A loop tyrosine, with an arginine as its next neighbor, lay among the strands, loops and short stretch of helix that formed the binding site on UPF0125 protein AM305_10801 from Actinobacillus. The target sequence may represent one domain of that protein. Every structure and every effect on binding described here was computed rather than measured.

Target sequence: MSEKIIVEVAYAYPNRFFLKKIELDESTSIQNVILKSGILEKYTEIDLRENKIGIFSRPAKLTDMVEHGDRIEIYRPLLADPKEIRRKRAAEQAAKEK

Starting binder: SKELEEYLEDLRNILRKELRGLPLDQARVIFNGYVVNFFEDNGDSPEIRKRMEDVFEDVIKELQ

The two are predicted to dock like this:
Amino acid sequence: MSEKIIVEVAYAYPNRFFLKKIELDESTSIQNVILKSGILEKYTEIDLRENKIGIFSRPAKLTDMVEHGDRIEIYRPLLADPKEIRRKRAAEQAAKEK
Amino acid sequence: SKELEEYLEDLRNILRKELRGLPLDQARVIFNGYVVNFFEDNGDSPEIRKRMEDVFEDVIKELQ
């Protein structure tokens, strides 16, 4: 028998935090781990088609298979996105320089 | 680059507001969302990841 796989599911806002360890008999998809965690029943605002997903700050897909020690991180939507602000500012400046 | 420096300063100000009073593990997951967002359209860069990590650590120290 293979050793058990232990992974975590995490979701954080300034006013809410979920962190749970999930024990698995074998590797499975990120989506299945999220479903098994109960997080979607607890936080109905989570929509896996909209919320970004990652493993330790690296982007991940719902179909990716987990490994022992992974932390699946569901990220909140960013209302103030510094990257978007910078991109818009750069595009506006480039248009002016024509 | 000037654009990166401006991004990092904006990130620092955002984290000062959002991470106040939070346990480190909660703060880490919030910060990781900004990291994923940054590299969504860019290639990964260990140097930039280090810069972002330094910002996070500075803010955590400041908010102690």

The binder was a 64-residue miniprotein with three helices. Its second helix made most of the contacts, reaching from the target's Ala12, Pro14 and Phe17, past Tyr75 and Arg76, to Ser57 and Pro59. Each trial made substitutions in the best design so far and was compared with it.

## Trial 1: positions 30, 34 and 49

Changing Ile30 to Met, Tyr34 to Trp and Arg49 to Trp left predicted binding about the same, and none was kept. Met30 covered the target's Ala12, Tyr13 and Pro14 as isoleucine had. Trp34 gave up a hydrogen bond to target Arg76 but added packing on target Ala80 and Asp81, while Trp49 lost the arginine's hydrogen bonds to target Ser57. Gains and losses may have cancelled.

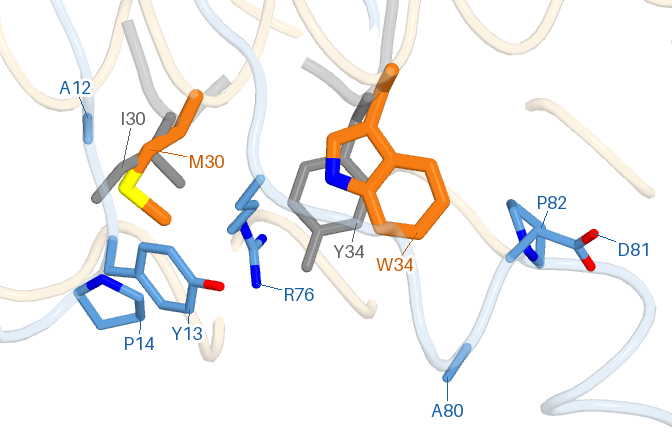
Tyr34 to Trp and Ile30 to Met near target Pro14, Arg76 and Asp81, with old side chains gray, new ones orange and target residues blue. Only one of the repeated predictions is pictured each time, with dashes for its possible hydrogen bonds; a bond that most other predictions lack is treated as absent in the text.

## Trial 2: positions 32 and 33

With Asn32 to Trp and Gly33 to Glu, both in helix 2, the design was expected to be a much weaker binder. Asn32 had fitted against the target's Ser57, Glu73 and Tyr75, hydrogen bonding to Glu73, and Gly33 had just grazed target Tyr75. The variant could not be placed with confidence, so its contacts are unknown, though crowding by the larger side chains is plausible.

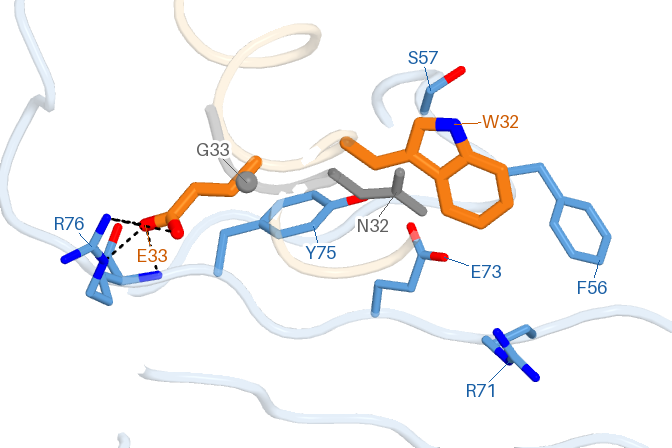
Asn32 to Trp and Gly33 to Glu, with target Ser57, Glu73 and Tyr75.

## Trial 3: positions 37 and 52

Asn37 to Gln and Met52 to Phe were together predicted to boost binding, and both were carried forward. Gln37 still rested on target Leu78 but lost the asparagine's hydrogen bonds to target Asp81 and Lys83. Binder position 52, in helix 3, made no lasting contact before or after. The contacts do not explain the gain.

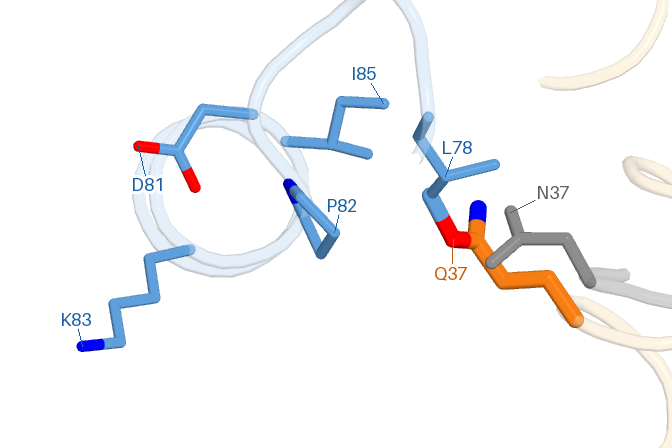
Asn37 to Gln, with target Leu78, Asp81 and Lys83.

## Trial 4: positions 18 and 37

Substituting Glu18 to Leu and Gln37 to Asp gave a poorer predicted binder. Leu18, in helix 1, still lay against target Pro14 but could not keep the salt bridge to target Arg76, which also lost its hydrogen bond from binder Tyr34. Asp37 paired with target Lys83, but sat near the like charge of target Asp81. Either the lost bonds or the repulsion could have been responsible.

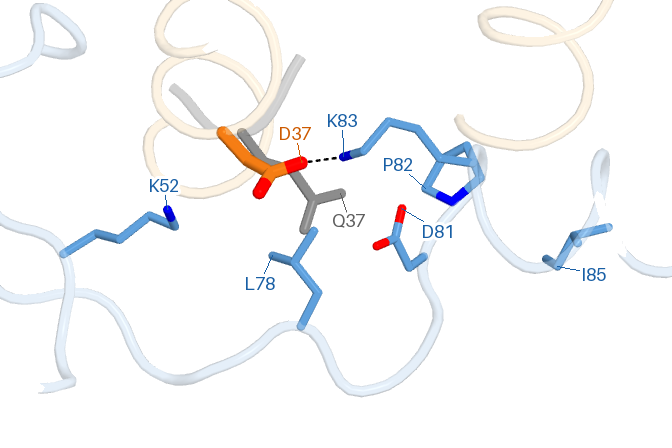
Gln37 to Asp, with target Leu78, Asp81 and Lys83.

## Trial 5: positions 10 and 18

The pairing of Asp10 to Tyr with Glu18 to Met was computed to be unfavorable. Asp10 had by then formed a salt bridge with target Arg89, whereas Tyr10 found no stable partner. Met18 packed on target Pro14 and Arg76, but without a charge. Both substitutions removed an acid facing a target arginine, which probably accounted for the decline.

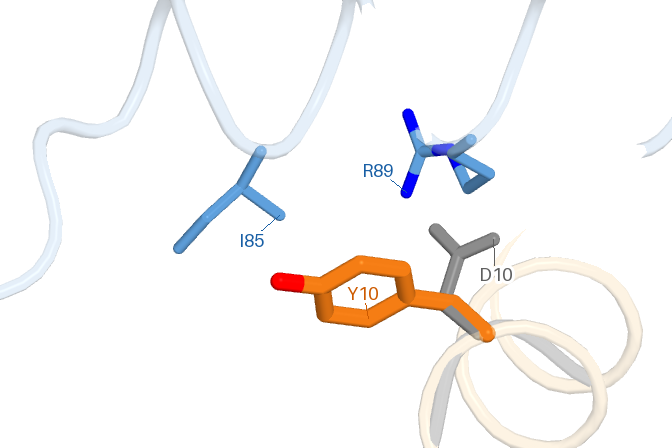
Asp10 to Tyr, with target Ile85 and Arg89 and the old binder laid onto the new pose.

## Trial 6: positions 30 and 32

Ile30 to Val and Asn32 to His were predicted to diminish binding sharply. His32 retained the asparagine's contacts, including the hydrogen bond to target Glu73, and also reached target Phe56. The shorter Val30 no longer packed on the target's Ala12, Tyr13 and Pro14, and binder Gln26 lost its hydrogen bonds to the backbone there. That end of the interface seemed to have loosened, through either substitution.

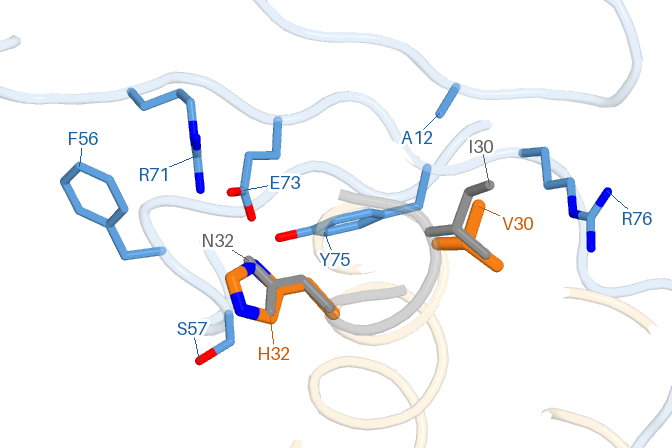
Asn32 to His and Ile30 to Val, with target Ala12, Phe56, Glu73 and Tyr75.

## Trial 7: positions 6, 26 and 40

A design carrying Glu6 to Tyr, Gln26 to Thr and Glu40 to Met was a far poorer predicted binder. Gln26, early in helix 2, had hydrogen bonded to the target backbone at Tyr13, Pro14 and Arg16. Threonine, probably too short to reach, kept only the packing on target Phe17. Met40 exchanged a salt bridge to target Lys52 for packing on target Pro59, and position 6 remained peripheral. Binder Tyr34 also lost its bond to target Arg76.

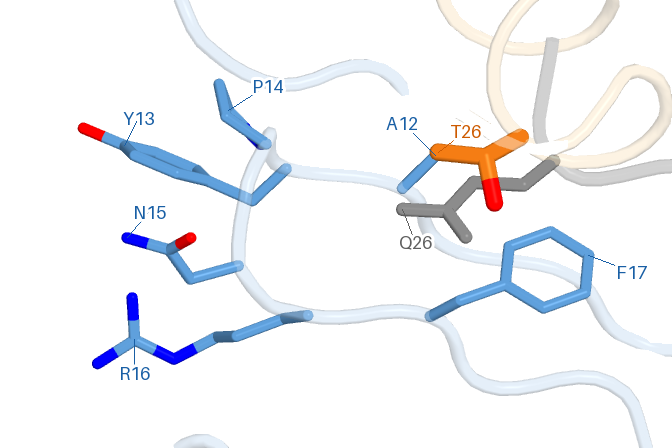
Gln26 to Thr, with target Tyr13, Pro14, Arg16 and Phe17.

## Trial 8: positions 28 and 40

Arg28 to Gln with Glu40 to Leu produced what was expected to be a stronger binder, and this became the best design so far. Leu40 gave up the salt bridge to target Lys52 but packed on both that residue and target Pro59, whose ring suits a nonpolar partner. Position 28 only brushed target Arg71 in either form, though removing its positive charge may have eased repulsion. The two effects could not be separated.

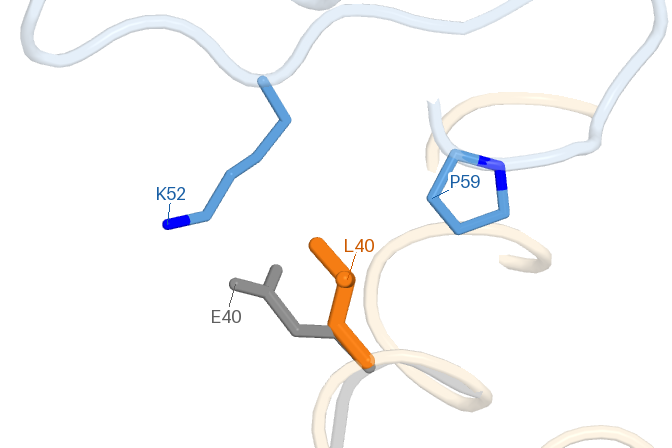
Glu40 to Leu, with target Lys52 and Pro59 and the old binder laid onto the new pose.

## Trial 9: positions 18 and 32

Introducing Glu18 to Pro and Asn32 to Gln was computed to be strongly unfavorable. Pro18 touched target Leu79 in place of Pro14 and Arg76, and proline can also distort a helix. The longer Gln32 hydrogen bonded to target Arg71 instead of Glu73. Target Arg76 was left without its bonds to binder positions 18 and 34, a likely part of the cost.

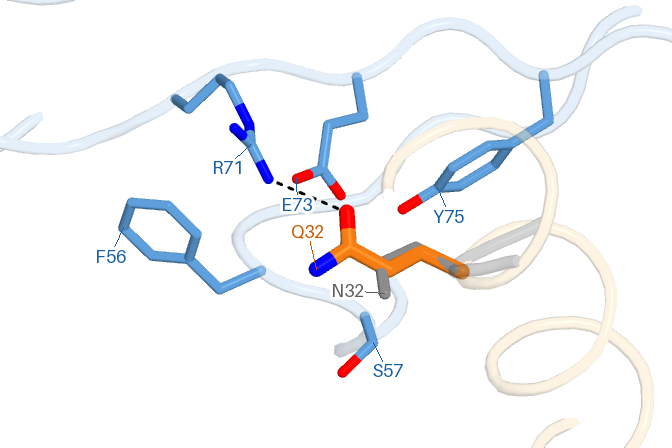
Asn32 to Gln, with target Ser57, Arg71, Glu73 and Tyr75.

## Trial 10: positions 9, 39 and 61

Glu9 to Arg, Phe39 to Met and Lys61 to Arg yielded a better predicted binder, and all three were kept. These positions, one in each helix, had no sustained contact with the target before or after. An effect on the binder's own fold is possible, but the interface offered no explanation.

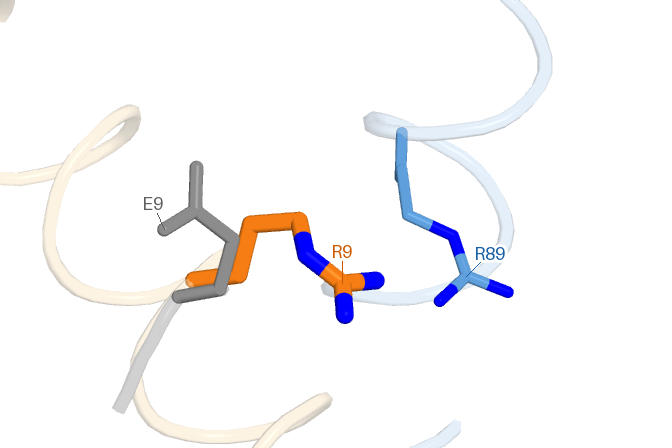
Glu9 to Arg, with target Arg89.

## Trial 11: positions 14, 22 and 49

After Ile14 to Tyr, Leu22 to Phe and Arg49 to His, the design was expected to be a far weaker binder. Tyr14 kept target Ile85 but lost Ala80, and Phe22 stayed on target Pro14. His49 lacked the arginine's hydrogen bonds to target Ser57. The salt bridges from binder Asp10 and Glu18 also disappeared, suggesting that the larger rings had shifted helix 1.

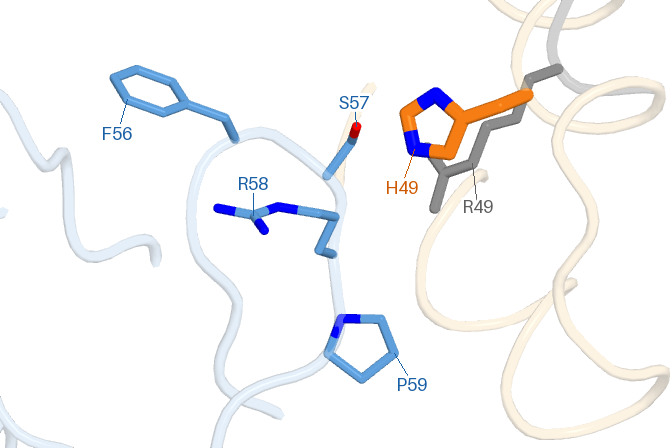
Arg49 to His, with target Ser57 and Arg58.

## Trial 12: positions 33 and 49

Gly33 to Leu and Arg49 to Lys were predicted to diminish binding greatly. Leu33 packed on the target's Tyr75, Arg76 and Leu78, where glycine had hardly touched. Lys49 kept a hydrogen bond to target Ser57 but lost the one to its backbone, along with packing on target Arg58. Since the design in trial 1 tolerated losing Arg49, bulk at position 33 was the likelier cause, despite the added contacts.

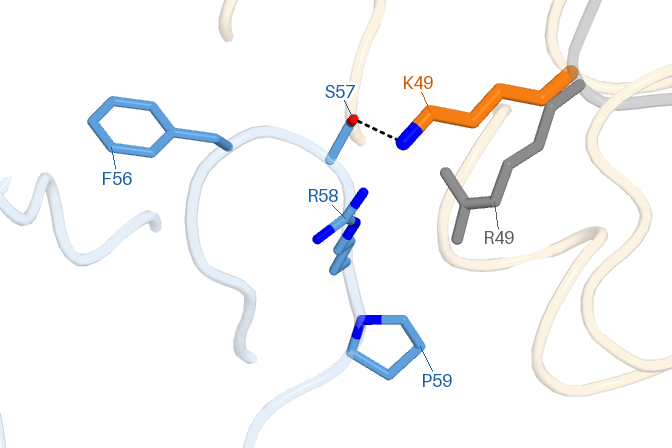
Arg49 to Lys, with target Ser57 and Arg58.

## Trial 13: positions 13 and 26

Combining Asn13 to His with Gln26 to Asn made a much poorer predicted binder. Binder position 13 stayed clear of the target. Asn26 offered the same amide on a shorter arm and failed to hydrogen bond to the target backbone at Tyr13 and Pro14. Binder Glu18 and Ile30 also came away from target Pro14. Reach therefore appeared to matter at position 26.

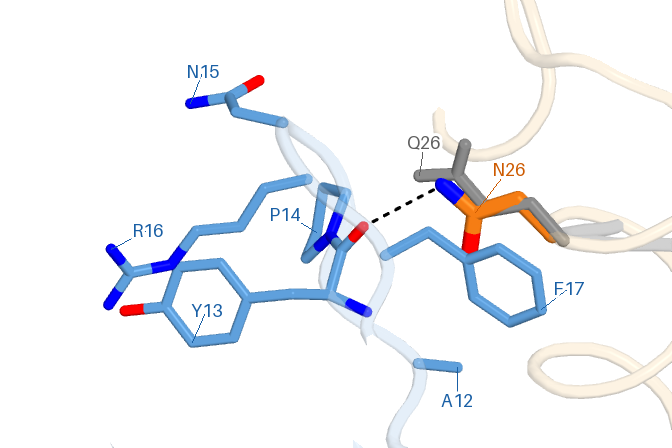
Gln26 to Asn, with target Tyr13, Pro14 and Phe17.

## Trial 14: positions 10, 18 and 37

Asp10 to Asn, Glu18 to Met and Gln37 to Glu were jointly computed to be very unfavorable. The uncharged Asn10 and Met18 lost the salt bridges to target Arg89 and Arg76, and binder Tyr34 turned from Arg76 to the backbone of target Ala80. Glu37 still lay on target Leu78. As in trial 5, leaving the arginines unpaired probably contributed.

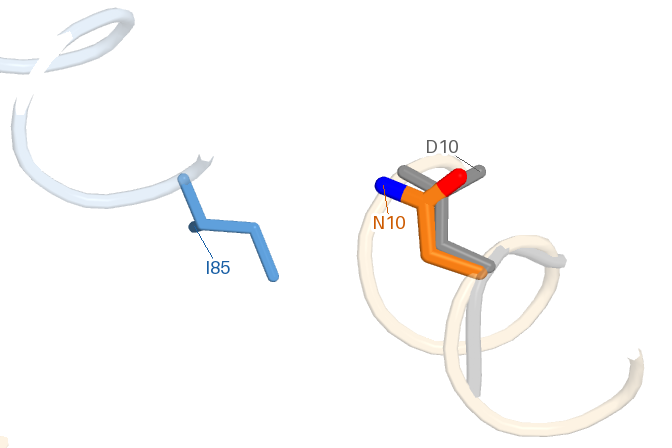
Asp10 to Asn, with target Ile85 and the old binder laid onto the new pose.

## Trial 15: positions 18 and 34

The variant with Glu18 to Val and Tyr34 to Phe was expected to be a much weaker binder. Val18 kept only the contact with target Pro14, and Phe34, lacking the hydroxyl, had no consistent target contact. Target Arg76 thus lost both its salt bridge and its hydrogen bond, the most direct explanation for the drop.

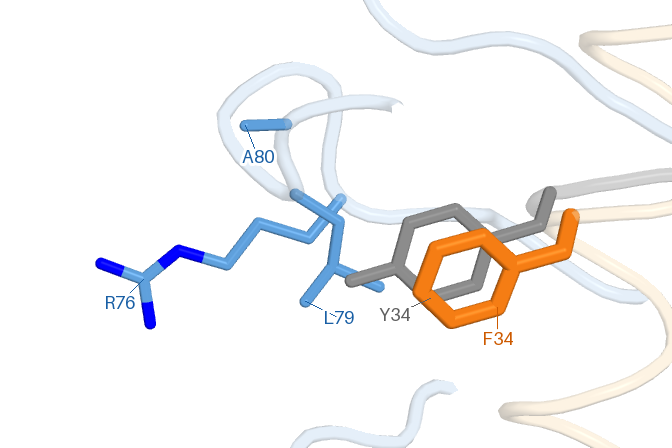
Tyr34 to Phe, with target Arg76, Leu79 and Ala80.

## Trial 16: positions 14, 26 and 49

Ile14 to Val, Gln26 to Glu and Arg49 to Tyr were predicted to diminish binding substantially. Glu26 had glutamine's length, but a carboxylate cannot donate hydrogen bonds, and those to the target backbone were lost. Binder Glu18 and Leu22 also left target Pro14. Val14 no longer reached target Ile85, and Tyr49 only skimmed target Ser57 and Arg58, so these may have added to the loss.

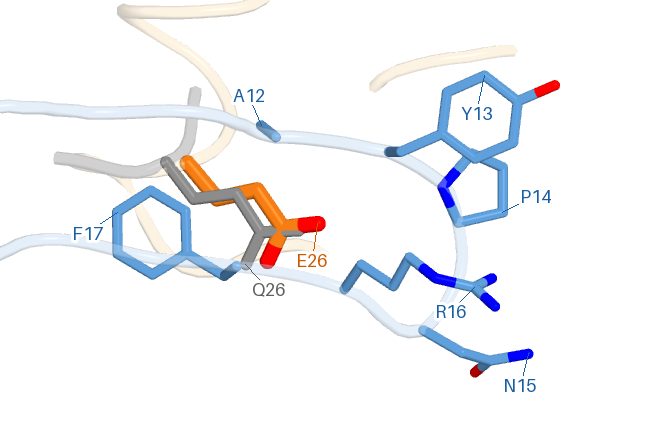
Gln26 to Glu, with target Tyr13, Pro14 and Phe17.

## Trial 17: positions 3 and 36

Glu3 to Ala and Val36 to Ala made little difference to predicted binding and were not kept. Position 3 lay off the interface. Ala36 lost target Arg58 but still packed on target Ser57, Pro59 and Tyr75, so a methyl group seemed sufficient. The salt bridge from binder Asp10 to target Arg89 also vanished, without evident cost.

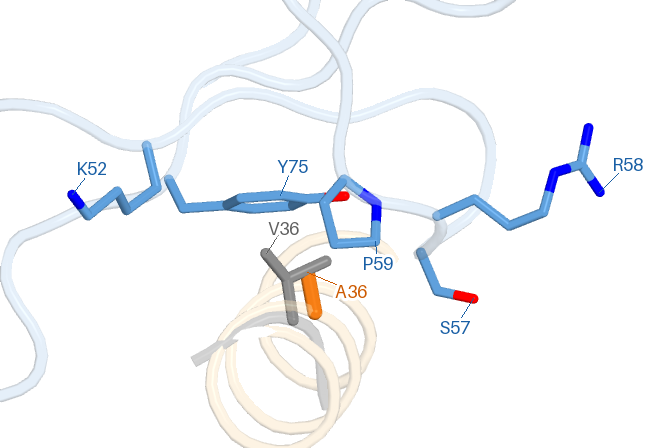
Val36 to Ala, with target Ser57, Arg58, Pro59 and Tyr75.

## The final design

The best design overall came from trial 10 and included the substitutions from trials 3 and 8. It was expected to be a much stronger binder than the starting design, and its interface was modelled with confidence.

Final binder: SKELEEYLRDLRNILRKELRGLPLDQAQVIFNGYVVQFMLDNGDSPEIRKRFEDVFEDVIRELQ

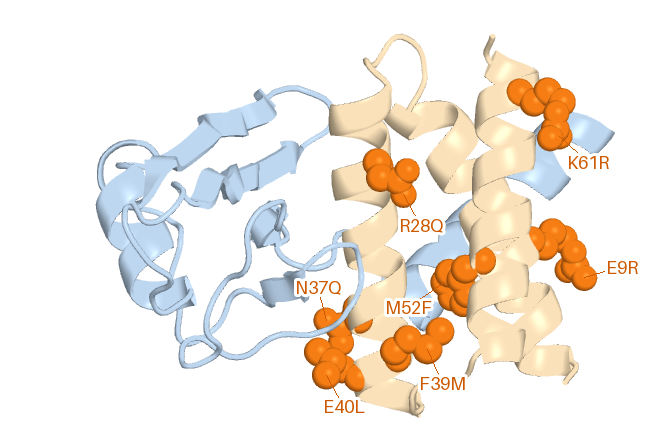
The whole final complex, with the target pale blue, the binder pale orange and side chains that differ from the start as orange spheres.

## What the target wants

Because substitutions always came in groups, these preferences are inferences. The predictions favored glutamine at binder position 26, long enough to reach the target backbone at Tyr13 and Pro14 and able to donate hydrogen bonds to it. Beside it, position 30 suited a nonpolar side chain as large as isoleucine or methionine. Target Arg76 was best served by Glu18, supported by Tyr34, and every design that replaced Glu18 was a poorer predicted binder.

In the middle of helix 2, the predictions favored the compact Asn32 against target Glu73, glycine at position 33 and a small nonpolar residue at position 36. Gln37 on target Leu78 and Leu40 on target Lys52 and Pro59 each arrived with a predicted gain. Asp10 and Arg49 made polar contacts, but each contact was lost in at least one design without a net penalty.

The changes to avoid, by these predictions, were a shorter or acidic residue at position 26, an uncharged one at 18, and added bulk at 32 or 33.